# Minibinder variants against a VapC family toxin

The target is a type II toxin-antitoxin system VapC family toxin from Hyphomicrobiales.

Target sequence: MFNKVKSLEAQKLLKITSTLDILVGDLVMYEVLRGARDDLHARRLEKDLRCFRIEPILSPAIAQKAAENYRKLRSLGITIRKDSDILIGTFCIENGHILMHKDRDFLPMVQHLDLEDY

Starting minibinder sequence: GSSSSLFIVVMSFPARFRDAVFRAARELAEEIEEERGLNVYMAASAPKKEREGRSSVVFIFEAEGDDQIDAVLDAIFEVAERLQEVVEELERAQ

This is the structural model for those sequences.
């Protein structure tokens, strides 16, 4: 799918600067690399991802808060269909982010928790 | 697991560029969702929560299986490259 020319050009274009700082979650590394066909392919994918700074983004604190938020909604008779949505919404609440592109499953978090939308 | 996977990308930039970057990021999220068939979430730092004159956007991509991983990786590079271009252009105009 990817070629070496794209990866090299991406590295040049995505040089770390004080202007745009790009952080990719460490679980992205896991998910991408587990899908590799073999070790050679995995090394190529890792090289592409190393264009970015790789850091943990979801933390035990976020997980605890998400579980608490899930229980709060459940106590109101509301069940979030996807675990990913409660995690995304909680990440935005705890980090002071406004959700600007999402589906309708986030409405309960806006209505009953501190999630802001646009 | 065989369930969906989340791919989180956080991009930080000078707060003075927030209006242009938020607009570009929201537009990119819509384009990627439509063109690549990915579940895309996009969030932006609330201005009152900005620190040290910096703002941020977050892209979160959700893959419904291994067959979408290549598309997600392409999308990560696309949002990174496009927003890098936006920021660089805004810097030159300063």
């Amino acid at each position: 799918m990817f070629n070496k020319v794209k990866s090299l050009e991406a590295q040049k274009l995505l040089k770390i600067t004080s202007t745009l700082d790009i952080l990719v979650g460490d679980l992205v590394m896991y998910e991408v690399l587990r899908g590799a066909r073999d070790d050679l392919h995995a090394r190529r994918l890792e090289k592409d991802l190393r264009c970015f700074r790789i850091e943990p983004i979801l933390s035990p604190a976020i997980a605890q808060k998400a579980a608490e938020n899930y229980r709060k909604l459940r106590s109101l008779g509301i069940t979030i269909r996807k675990d990913s949505d409660i995690l995304i919404g909680t990440f935005c609440i705890e980090n002071g982010h406004i959700l600007m592109h999402k589906d309708r499953d986030f409405l309960p978090m806006v209505q009953h928790l501190d999630l802001e939308d646009y | 697991g065989s369930s969906s996977s989340l791919f989180i990308v956080v991009m930080s930039f000078p707060a003075r560029f927030r209006d242009a970057v938020f607009r570009a990021a929201r537009e990119l999220a819509e384009e990627i969702e439509e063109e690549r068939g990915l579940n895309v979430y996009m969030a932006a730092s609330a201005p009152k929560k900005e620190r040290e004159g910096r703002s941020s956007v977050v892209f979160i991509f959700e893959a419904e299986g291994d067959d979408q991983i290549d598309a997600v990786l392409d999308a990560i590079f696309e949002v990174a490259e496009r927003l890098q271009e936006v920021v660089e252009e805004l810097e030159r105009a300063q």

All structures and outcomes here are computational predictions of the interface, and none is measured.

## 1. Binder positions 54 and 77

With arginine 54 to asparagine and phenylalanine 77 to leucine, predicted engagement with the target fades relative to the starting design, which remains the baseline. Binder Arg54 hydrogen-bonds to the backbone of target Ser18 and Thr19, while the shorter asparagine finds no lasting partner. On the second helix, Leu77 gives up the ring's contacts with target Asp48 and Phe52 and meets target Leu13 instead. Either change could explain the decline.

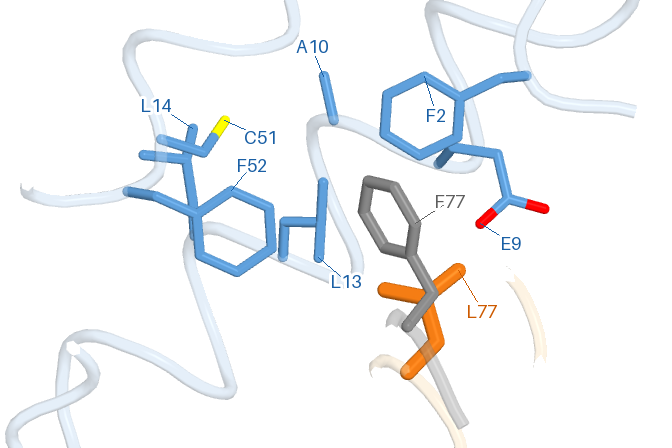
Phenylalanine 77 to leucine near target Leu13 and Phe52, with the old side chain gray, the new one orange and target residues blue. Dashes in these pictures mark polar contacts in a single prediction; only those that persist from model to model count as bonds in the text.

## 2. Binder positions 14 and 73

What proline 14 to alanine and leucine 73 to arginine do to predicted binding is reduce it. Binder Pro14 rests against target Thr19, which alanine only grazes. Arg73 gains a salt bridge to target Asp48 and a hydrogen bond to target Asn3, but loses leucine's contacts with target Phe2 and Leu49. The new polar bonds apparently do not repay the lost packing.

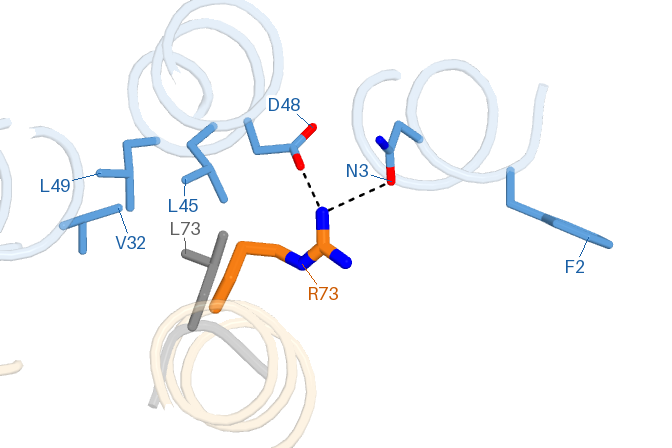
Leucine 73 to arginine, with target Phe2, Asn3, Asp48 and Leu49.

## 3. Binder positions 62 and 84

If glutamate 62 to phenylalanine and glutamine 84 to alanine are introduced, binding is expected to weaken. Binder Glu62 forms a salt bridge with target Lys82 and a hydrogen bond with target Ser84, and a phenyl ring can make neither. Ala84 keeps glutamine's contact with target Leu20 and adds target Ile16 and Thr19, so position 62 looks the likelier cost.

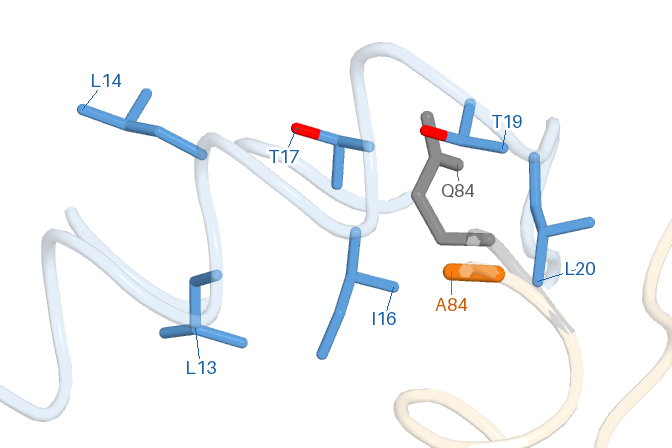
Glutamine 84 to alanine, with target Ile16, Thr19 and Leu20.

## 4. Binder positions 54 and 60

Arginine 54 to aspartate with isoleucine 60 to valine seems to diminish predicted affinity. Binder Val60 still touches target Ile88, as isoleucine does. Asp54, however, cannot donate arginine's hydrogen bonds to the backbone of target Ser18 and Thr19, and it brings negative charge toward target Asp21. That is the more evident loss, although the smaller valine may contribute.

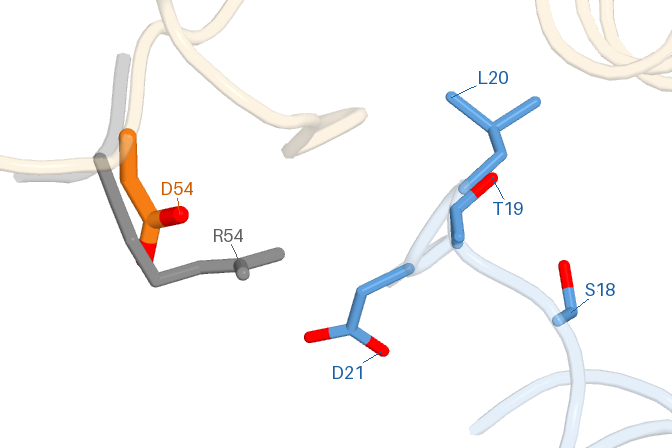
Arginine 54 to aspartate, with target Ser18, Thr19 and Asp21.

## 5. Binder positions 10 and 84

With valine 10 to glutamate and glutamine 84 to alanine, predicted engagement intensifies, and this variant becomes the baseline. Binder Glu10 loses valine's side-chain packing with target Leu23 but keeps the backbone hydrogen bond to it. Ala84 again nestles among target Ile16, Thr19 and Leu20, perhaps letting the helix sit closer. Elsewhere, binder Glu33 gains a salt bridge to target Lys102. Since Ala84 also appears in variant 3, it does not ensure a gain by itself.

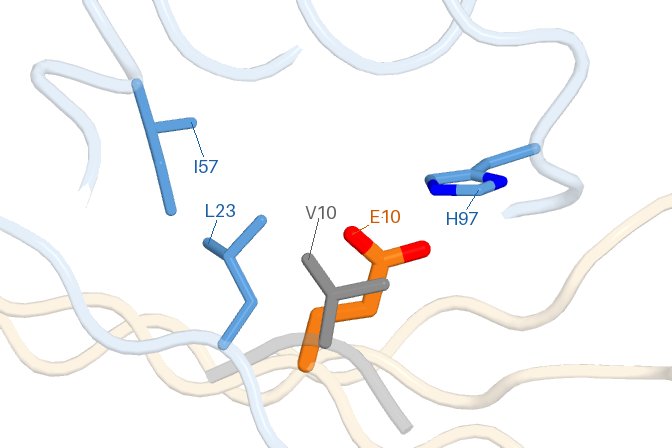
Valine 10 to glutamate, with target Leu23, Ile57 and His97.

## 6. Binder positions 11 and 54

The predicted effect of methionine 11 to glutamine and arginine 54 to lysine is to reduce binding sharply. Binder Met11 lies against target Leu20 and Ile22, and the polar glutamine keeps only Leu20. In this baseline Arg54 pairs with target Asp21, whereas lysine holds no stable contact despite its charge. Binder Ile8 also loses its backbone bond to target Gly25, suggesting that the first strand loosens.

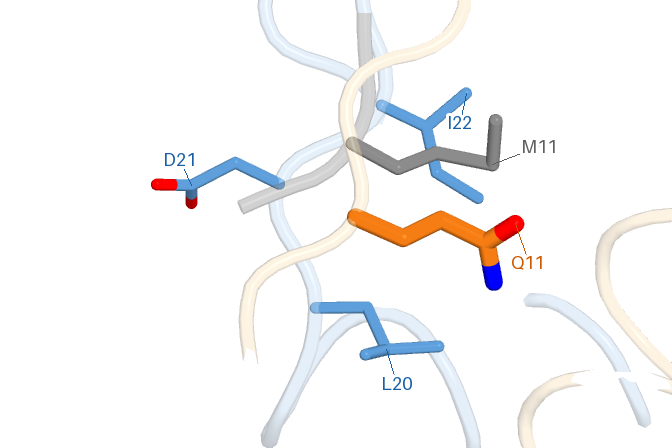
Methionine 11 to glutamine, with target Leu20, Asp21 and Ile22.

## 7. Binder positions 40 and 41

If valine 40 to arginine and tyrosine 41 to phenylalanine are introduced, modelled binding weakens. Binder Val40 hardly reaches the target, while Arg40 forms salt bridges with target Asp85 and Asp103 but approaches the positive target Lys82. Tyr41 hydrogen-bonds to target Lys82 and Asp85 and packs with target Ile88, Lys102 and Phe106. Phe41 retains none of this, so the hydroxyl may hold the ring in place, or the new arginine may displace it.

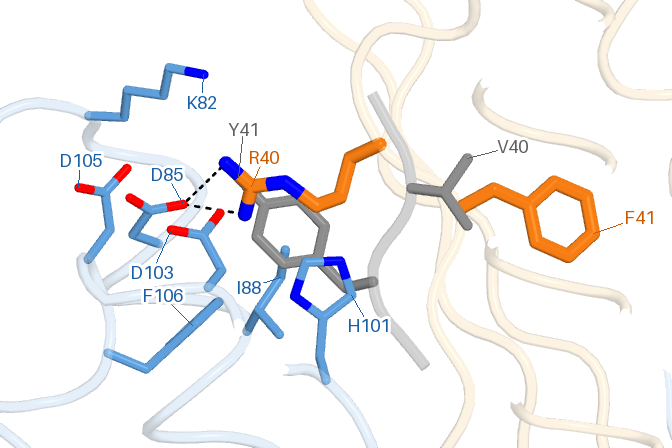
Valine 40 to arginine and tyrosine 41 to phenylalanine, with target Lys82, Asp85, Asp103 and Phe106.

## 8. Binder positions 7 and 46

Phenylalanine 7 to lysine with alanine 46 to proline seems to lower affinity in the model. Binder Lys7 keeps target Val28 and Glu31 but loses target Leu27, and it places a charge on a partly hydrophobic patch. Pro46 still touches target Ile98 but drops alanine's backbone hydrogen bond to target Gly96, as fits a residue with no amide hydrogen.

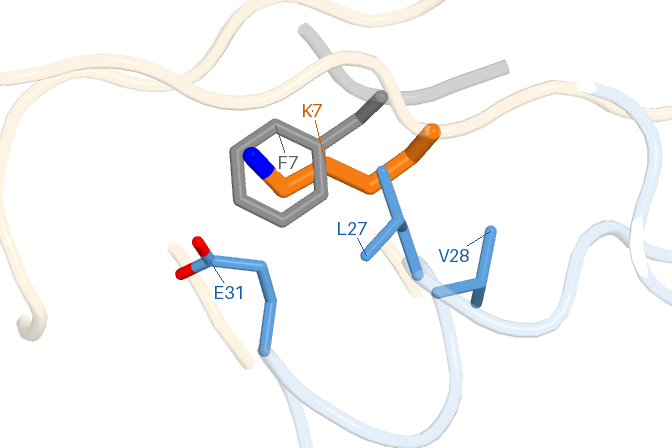
Phenylalanine 7 to lysine, with target Leu27, Val28 and Glu31.

## 9. Binder positions 8 and 44

With isoleucine 8 to leucine and alanine 44 to aspartate, predicted engagement fades steeply. Binder Leu8 keeps target Ile57 but trades target Leu58 for Phe91. Asp44 gains a hydrogen bond to target Tyr118 and loses alanine's packing with target Met100, and the binder's first helix loses contacts with target Met100 and His101. Both positions keep their backbone bonds, so the trouble probably lies in side-chain fit.

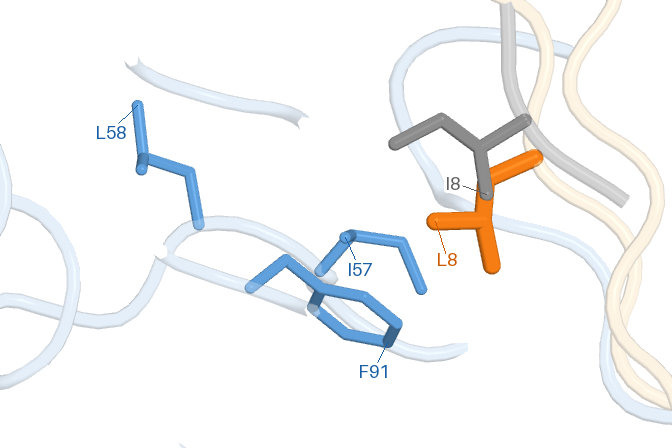
Isoleucine 8 to leucine, with target Ile57, Leu58 and Phe91.

## 10. Binder positions 42 and 87

What methionine 42 to leucine and valine 87 to asparagine do to predicted binding is improve it, and both are carried forward. Binder Leu42 preserves the backbone bonds to target Met100 and His101 and the packing with Met100. Asn87 keeps valine's contact with target Leu20 and adds hydrogen bonds to target Thr17 and Thr19. An amide suits this hydroxyl-rich loop and is the more visible gain, though the pair is not separated.

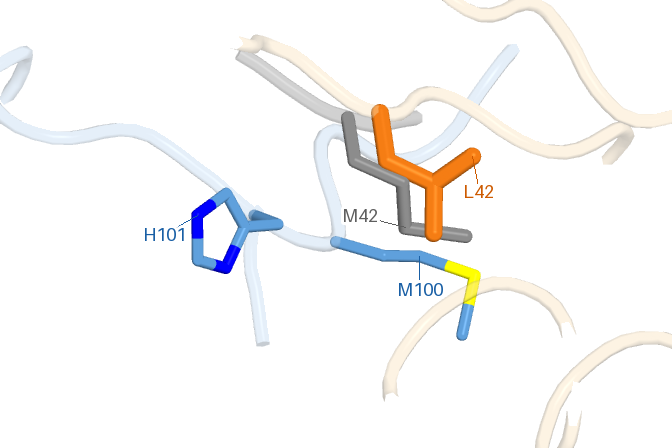
Methionine 42 to leucine, with target Met100 and His101.

## 11. Binder positions 8 and 47

If isoleucine 8 to threonine and proline 47 to leucine are introduced, binding is expected to weaken greatly. Binder Thr8 keeps target Ile57 but loses target Leu58 and the backbone bond to target Gly25. Leu47 gains a backbone bond to target Ile98, which proline only brushes, and reaches target Tyr118. The whole binder settles differently. Together with variant 9, this suggests that position 8 needs both the shape and the hydrophobicity of isoleucine.

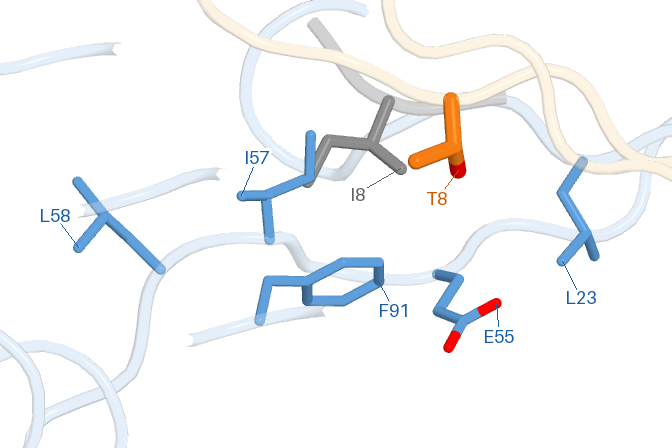
Isoleucine 8 to threonine, with target Leu23, Ile57 and Leu58.

## 12. Binder positions 7 and 84

Phenylalanine 7 to isoleucine with alanine 84 to valine seems to diminish predicted affinity severely. Binder Ile7 keeps target Val28 but loses target Glu31. Ala84, which in this baseline touches target Leu13, gives way to a valine against target Lys15, Ile16, Thr19 and Leu20. Meanwhile binder Phe13 and Pro14 lose target Leu20 and Thr19, respectively, so the branched side chain may crowd that loop.

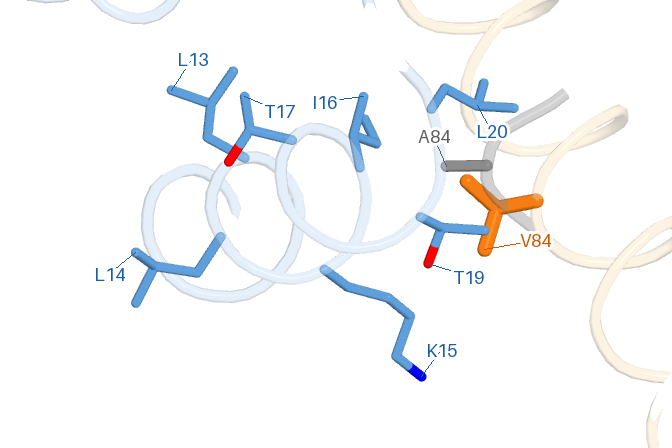
Alanine 84 to valine, with target Leu13, Lys15, Ile16, Thr19 and Leu20.

## 13. Binder positions 7 and 10

With phenylalanine 7 to tryptophan and glutamate 10 to methionine, modelled engagement falls a long way. Binder Trp7 leaves target Glu31 and extends to target Leu27, Glu55 and Pro56. Met10 loses the backbone bond to target Leu23 and touches target Arg53. The binder moves, and its first strand now pairs with target Glu55 and Ile57 in place of Leu23 and Gly25. The indole may be too large for the original arrangement, though methionine could share the blame.

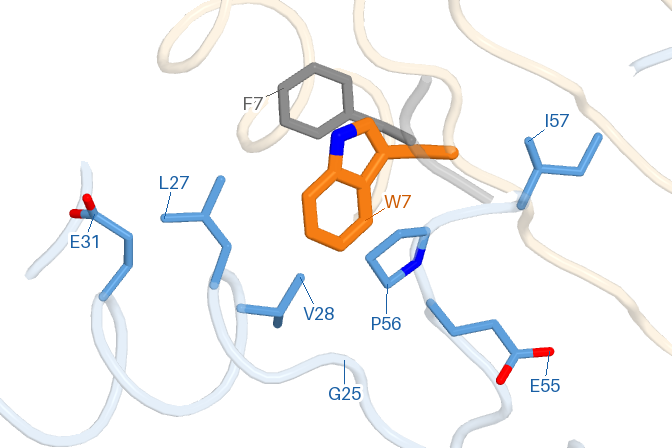
Phenylalanine 7 to tryptophan, with target Leu27, Val28, Glu31, Glu55 and Pro56.

## 14. Binder positions 7 and 81

The predicted effect of phenylalanine 7 to leucine and glutamate 81 to arginine is to improve binding, making this variant the baseline. Binder Leu7 keeps target Val28 and Glu31 and adds target Leu27. Glu81 sits near the similarly negative target Glu9, and arginine removes that repulsion while still lying against target Ala10 and Leu13. Better shape and better charge are both plausible contributors.

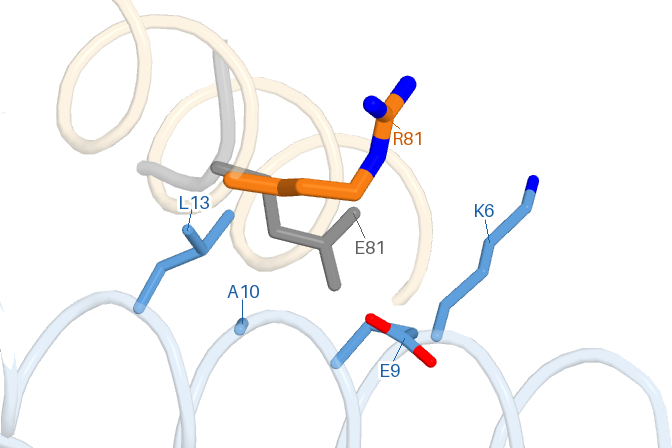
Glutamate 81 to arginine, with target Lys6, Glu9, Ala10 and Leu13.

## 15. Binder positions 62 and 77

If glutamate 62 to isoleucine and phenylalanine 77 to leucine are introduced, predicted binding weakens. Binder Ile62 touches target Ser84 but forfeits the hydrogen bond to it and the salt bridge to target Lys82. Leu77 leaves the ring's site among target Ser7, Asp48, Cys51 and Phe52 for target Phe2 and Lys6. These losses echo variants 3 and 1, supporting an acid at 62 and an aromatic ring at 77.

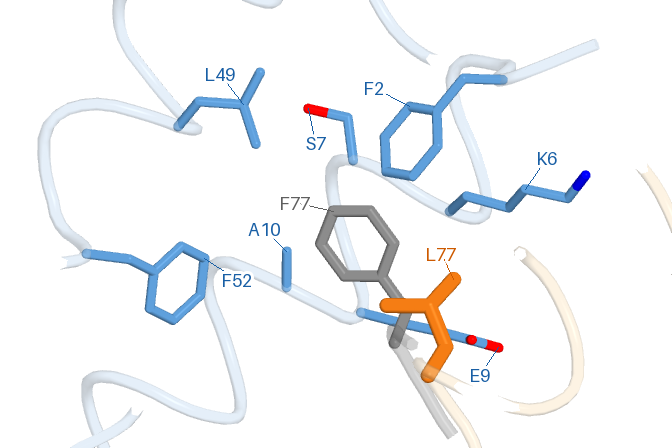
Phenylalanine 77 to leucine, with target Phe2, Lys6, Ser7 and Phe52.

## 16. Binder positions 7 and 43

Leucine 7 to lysine with alanine 43 to valine seems to cut predicted affinity drastically. Binder Lys7 forms a salt bridge with target Glu31 but, as in variant 8, loses target Leu27. Ala43 fits against target Leu99, whereas valine meets target Cys92 and His97. Nearby, binder Ala46 loses its packing with target Ile98, hinting that the added bulk disturbs the second strand.

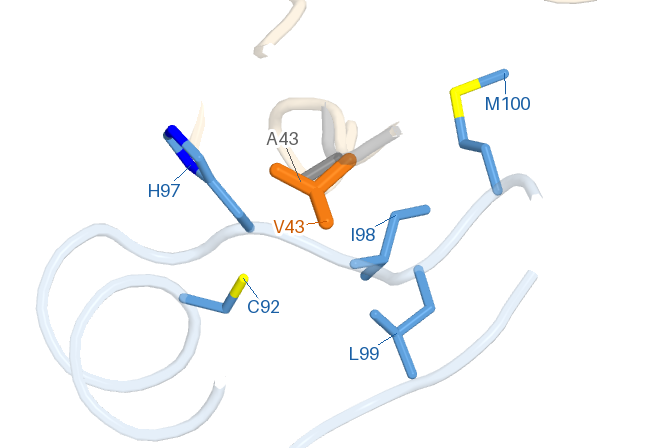
Alanine 43 to valine, with target Cys92, His97 and Leu99.

## 17. Binder positions 40 and 87

With valine 40 to threonine and asparagine 87 to valine, engagement is predicted to fade. Binder position 40 goes from a marginal contact with target His101 to no persistent one. Val87 keeps target Leu20 but cannot make asparagine's hydrogen bond to target Thr19, and binder Glu91 loses its bond to the backbone of target Ser18. This partial reversal of variant 10 supports a polar residue at 87.

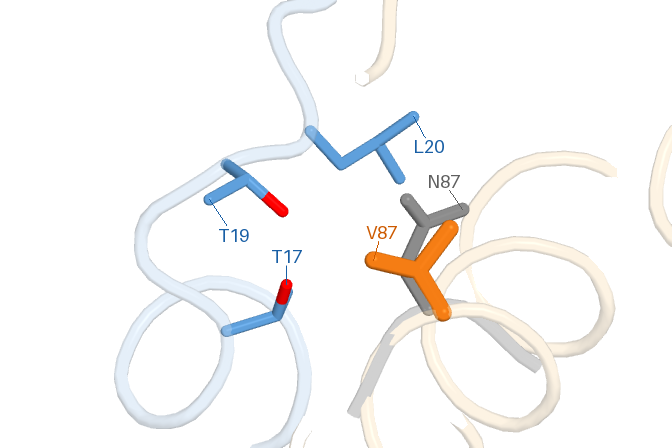
Asparagine 87 to valine, with target Thr17, Thr19 and Leu20.

## 18. Binder positions 22 and 42

What phenylalanine 22 to alanine and leucine 42 to isoleucine do to predicted binding is essentially nothing, and the baseline is retained. Binder position 22 only skims target Met100 with either side chain. Ile42 keeps the backbone bond to target Met100 and adds packing with it, but loses the bond to target His101. These changes may be minor, or they may offset each other.

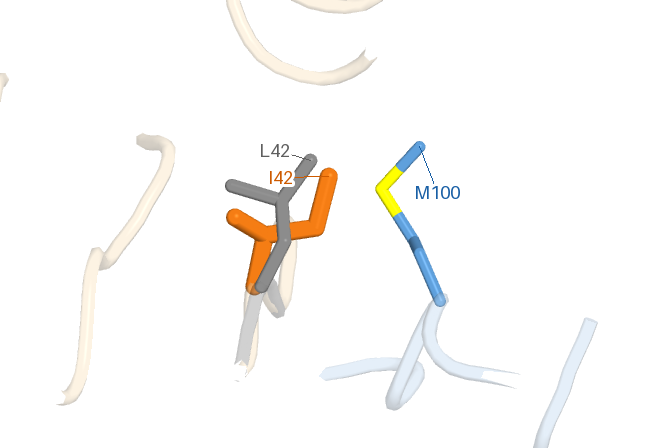
Leucine 42 to isoleucine, beside target Met100.

## 19. Binder positions 42 and 43

If leucine 42 to methionine and alanine 43 to valine are introduced, binding is expected to weaken substantially. Binder Met42 restores the starting residue, keeping the backbone bonds to target Met100 and His101 and packing with Met100. Val43 again trades target Leu99 for Cys92 and His97. Both variants containing this valine suffer large predicted losses, making it the likelier cause, although it is never tried alone.

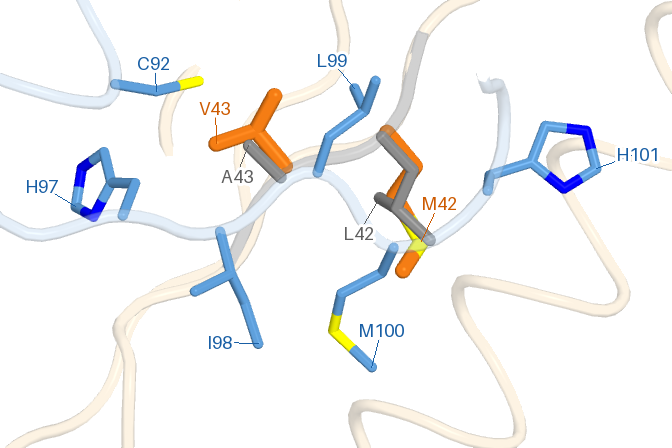
Leucine 42 to methionine and alanine 43 to valine, with target Cys92, His97, Leu99, Met100 and His101.

## The final design

The best design is variant 14, predicted to bind far better than the start, with a confidently modelled interface. It carries phenylalanine 7 to leucine, valine 10 to glutamate, methionine 42 to leucine, glutamate 81 to arginine, glutamine 84 to alanine and valine 87 to asparagine.

Final minibinder sequence: GSSSSLLIVEMSFPARFRDAVFRAARELAEEIEEERGLNVYLAASAPKKEREGRSSVVFIFEAEGDDQIDAVLDAIFEVARRLAEVNEELERAQ

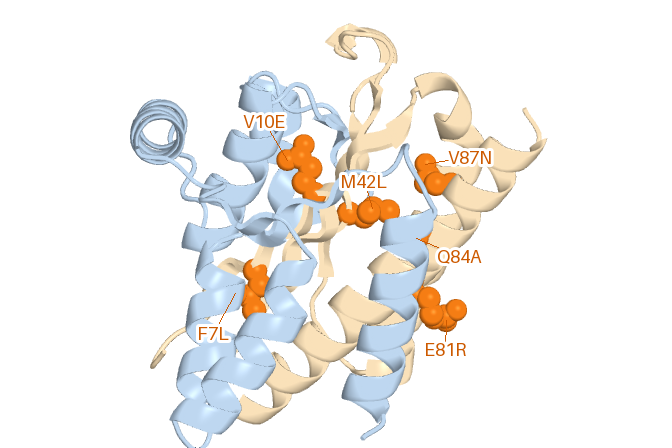
The final complex, with the target pale blue, the binder pale orange and side chains that differ from the start as orange spheres.

## What this target wants from a binder

The predictions favor a binder with two strands that pair with the target's backbone: positions 8, 10 and 12 along target Gly25, Leu23 and Asp21, and positions 42, 44 and 46 along target His101 to Gly96. On those strands they favor leucine at 7 against target Leu27 and Val28, isoleucine at 8 against target Ile57 and Leu58, methionine at 11 against target Ile22, and small alanines at 43 and 44. Positions 22 and 42 appear more tolerant.

The favored polar anchors are binder Tyr41 near target Asp85, Arg54 at the target loop around Thr19, and Glu62 at target Lys82 and Ser84. Along the second helix, the models prefer a hydrophobic residue at 73, an aromatic ring at 77 beside target Phe52, arginine over glutamate at 81 near target Glu9, a small residue at 84 and a hydrogen-bonding amide at 87. Because every substitution comes paired with another, each preference is an inference.

The predictions disfavor lysine, isoleucine or tryptophan at binder position 7, valine at 43 or 84, proline at 46, and anything that disrupts the strand pairing. New salt bridges from positions 7, 40 and 73 all come with lost packing and weaker predicted binding, so the models favor adding polar contacts where the existing fit survives.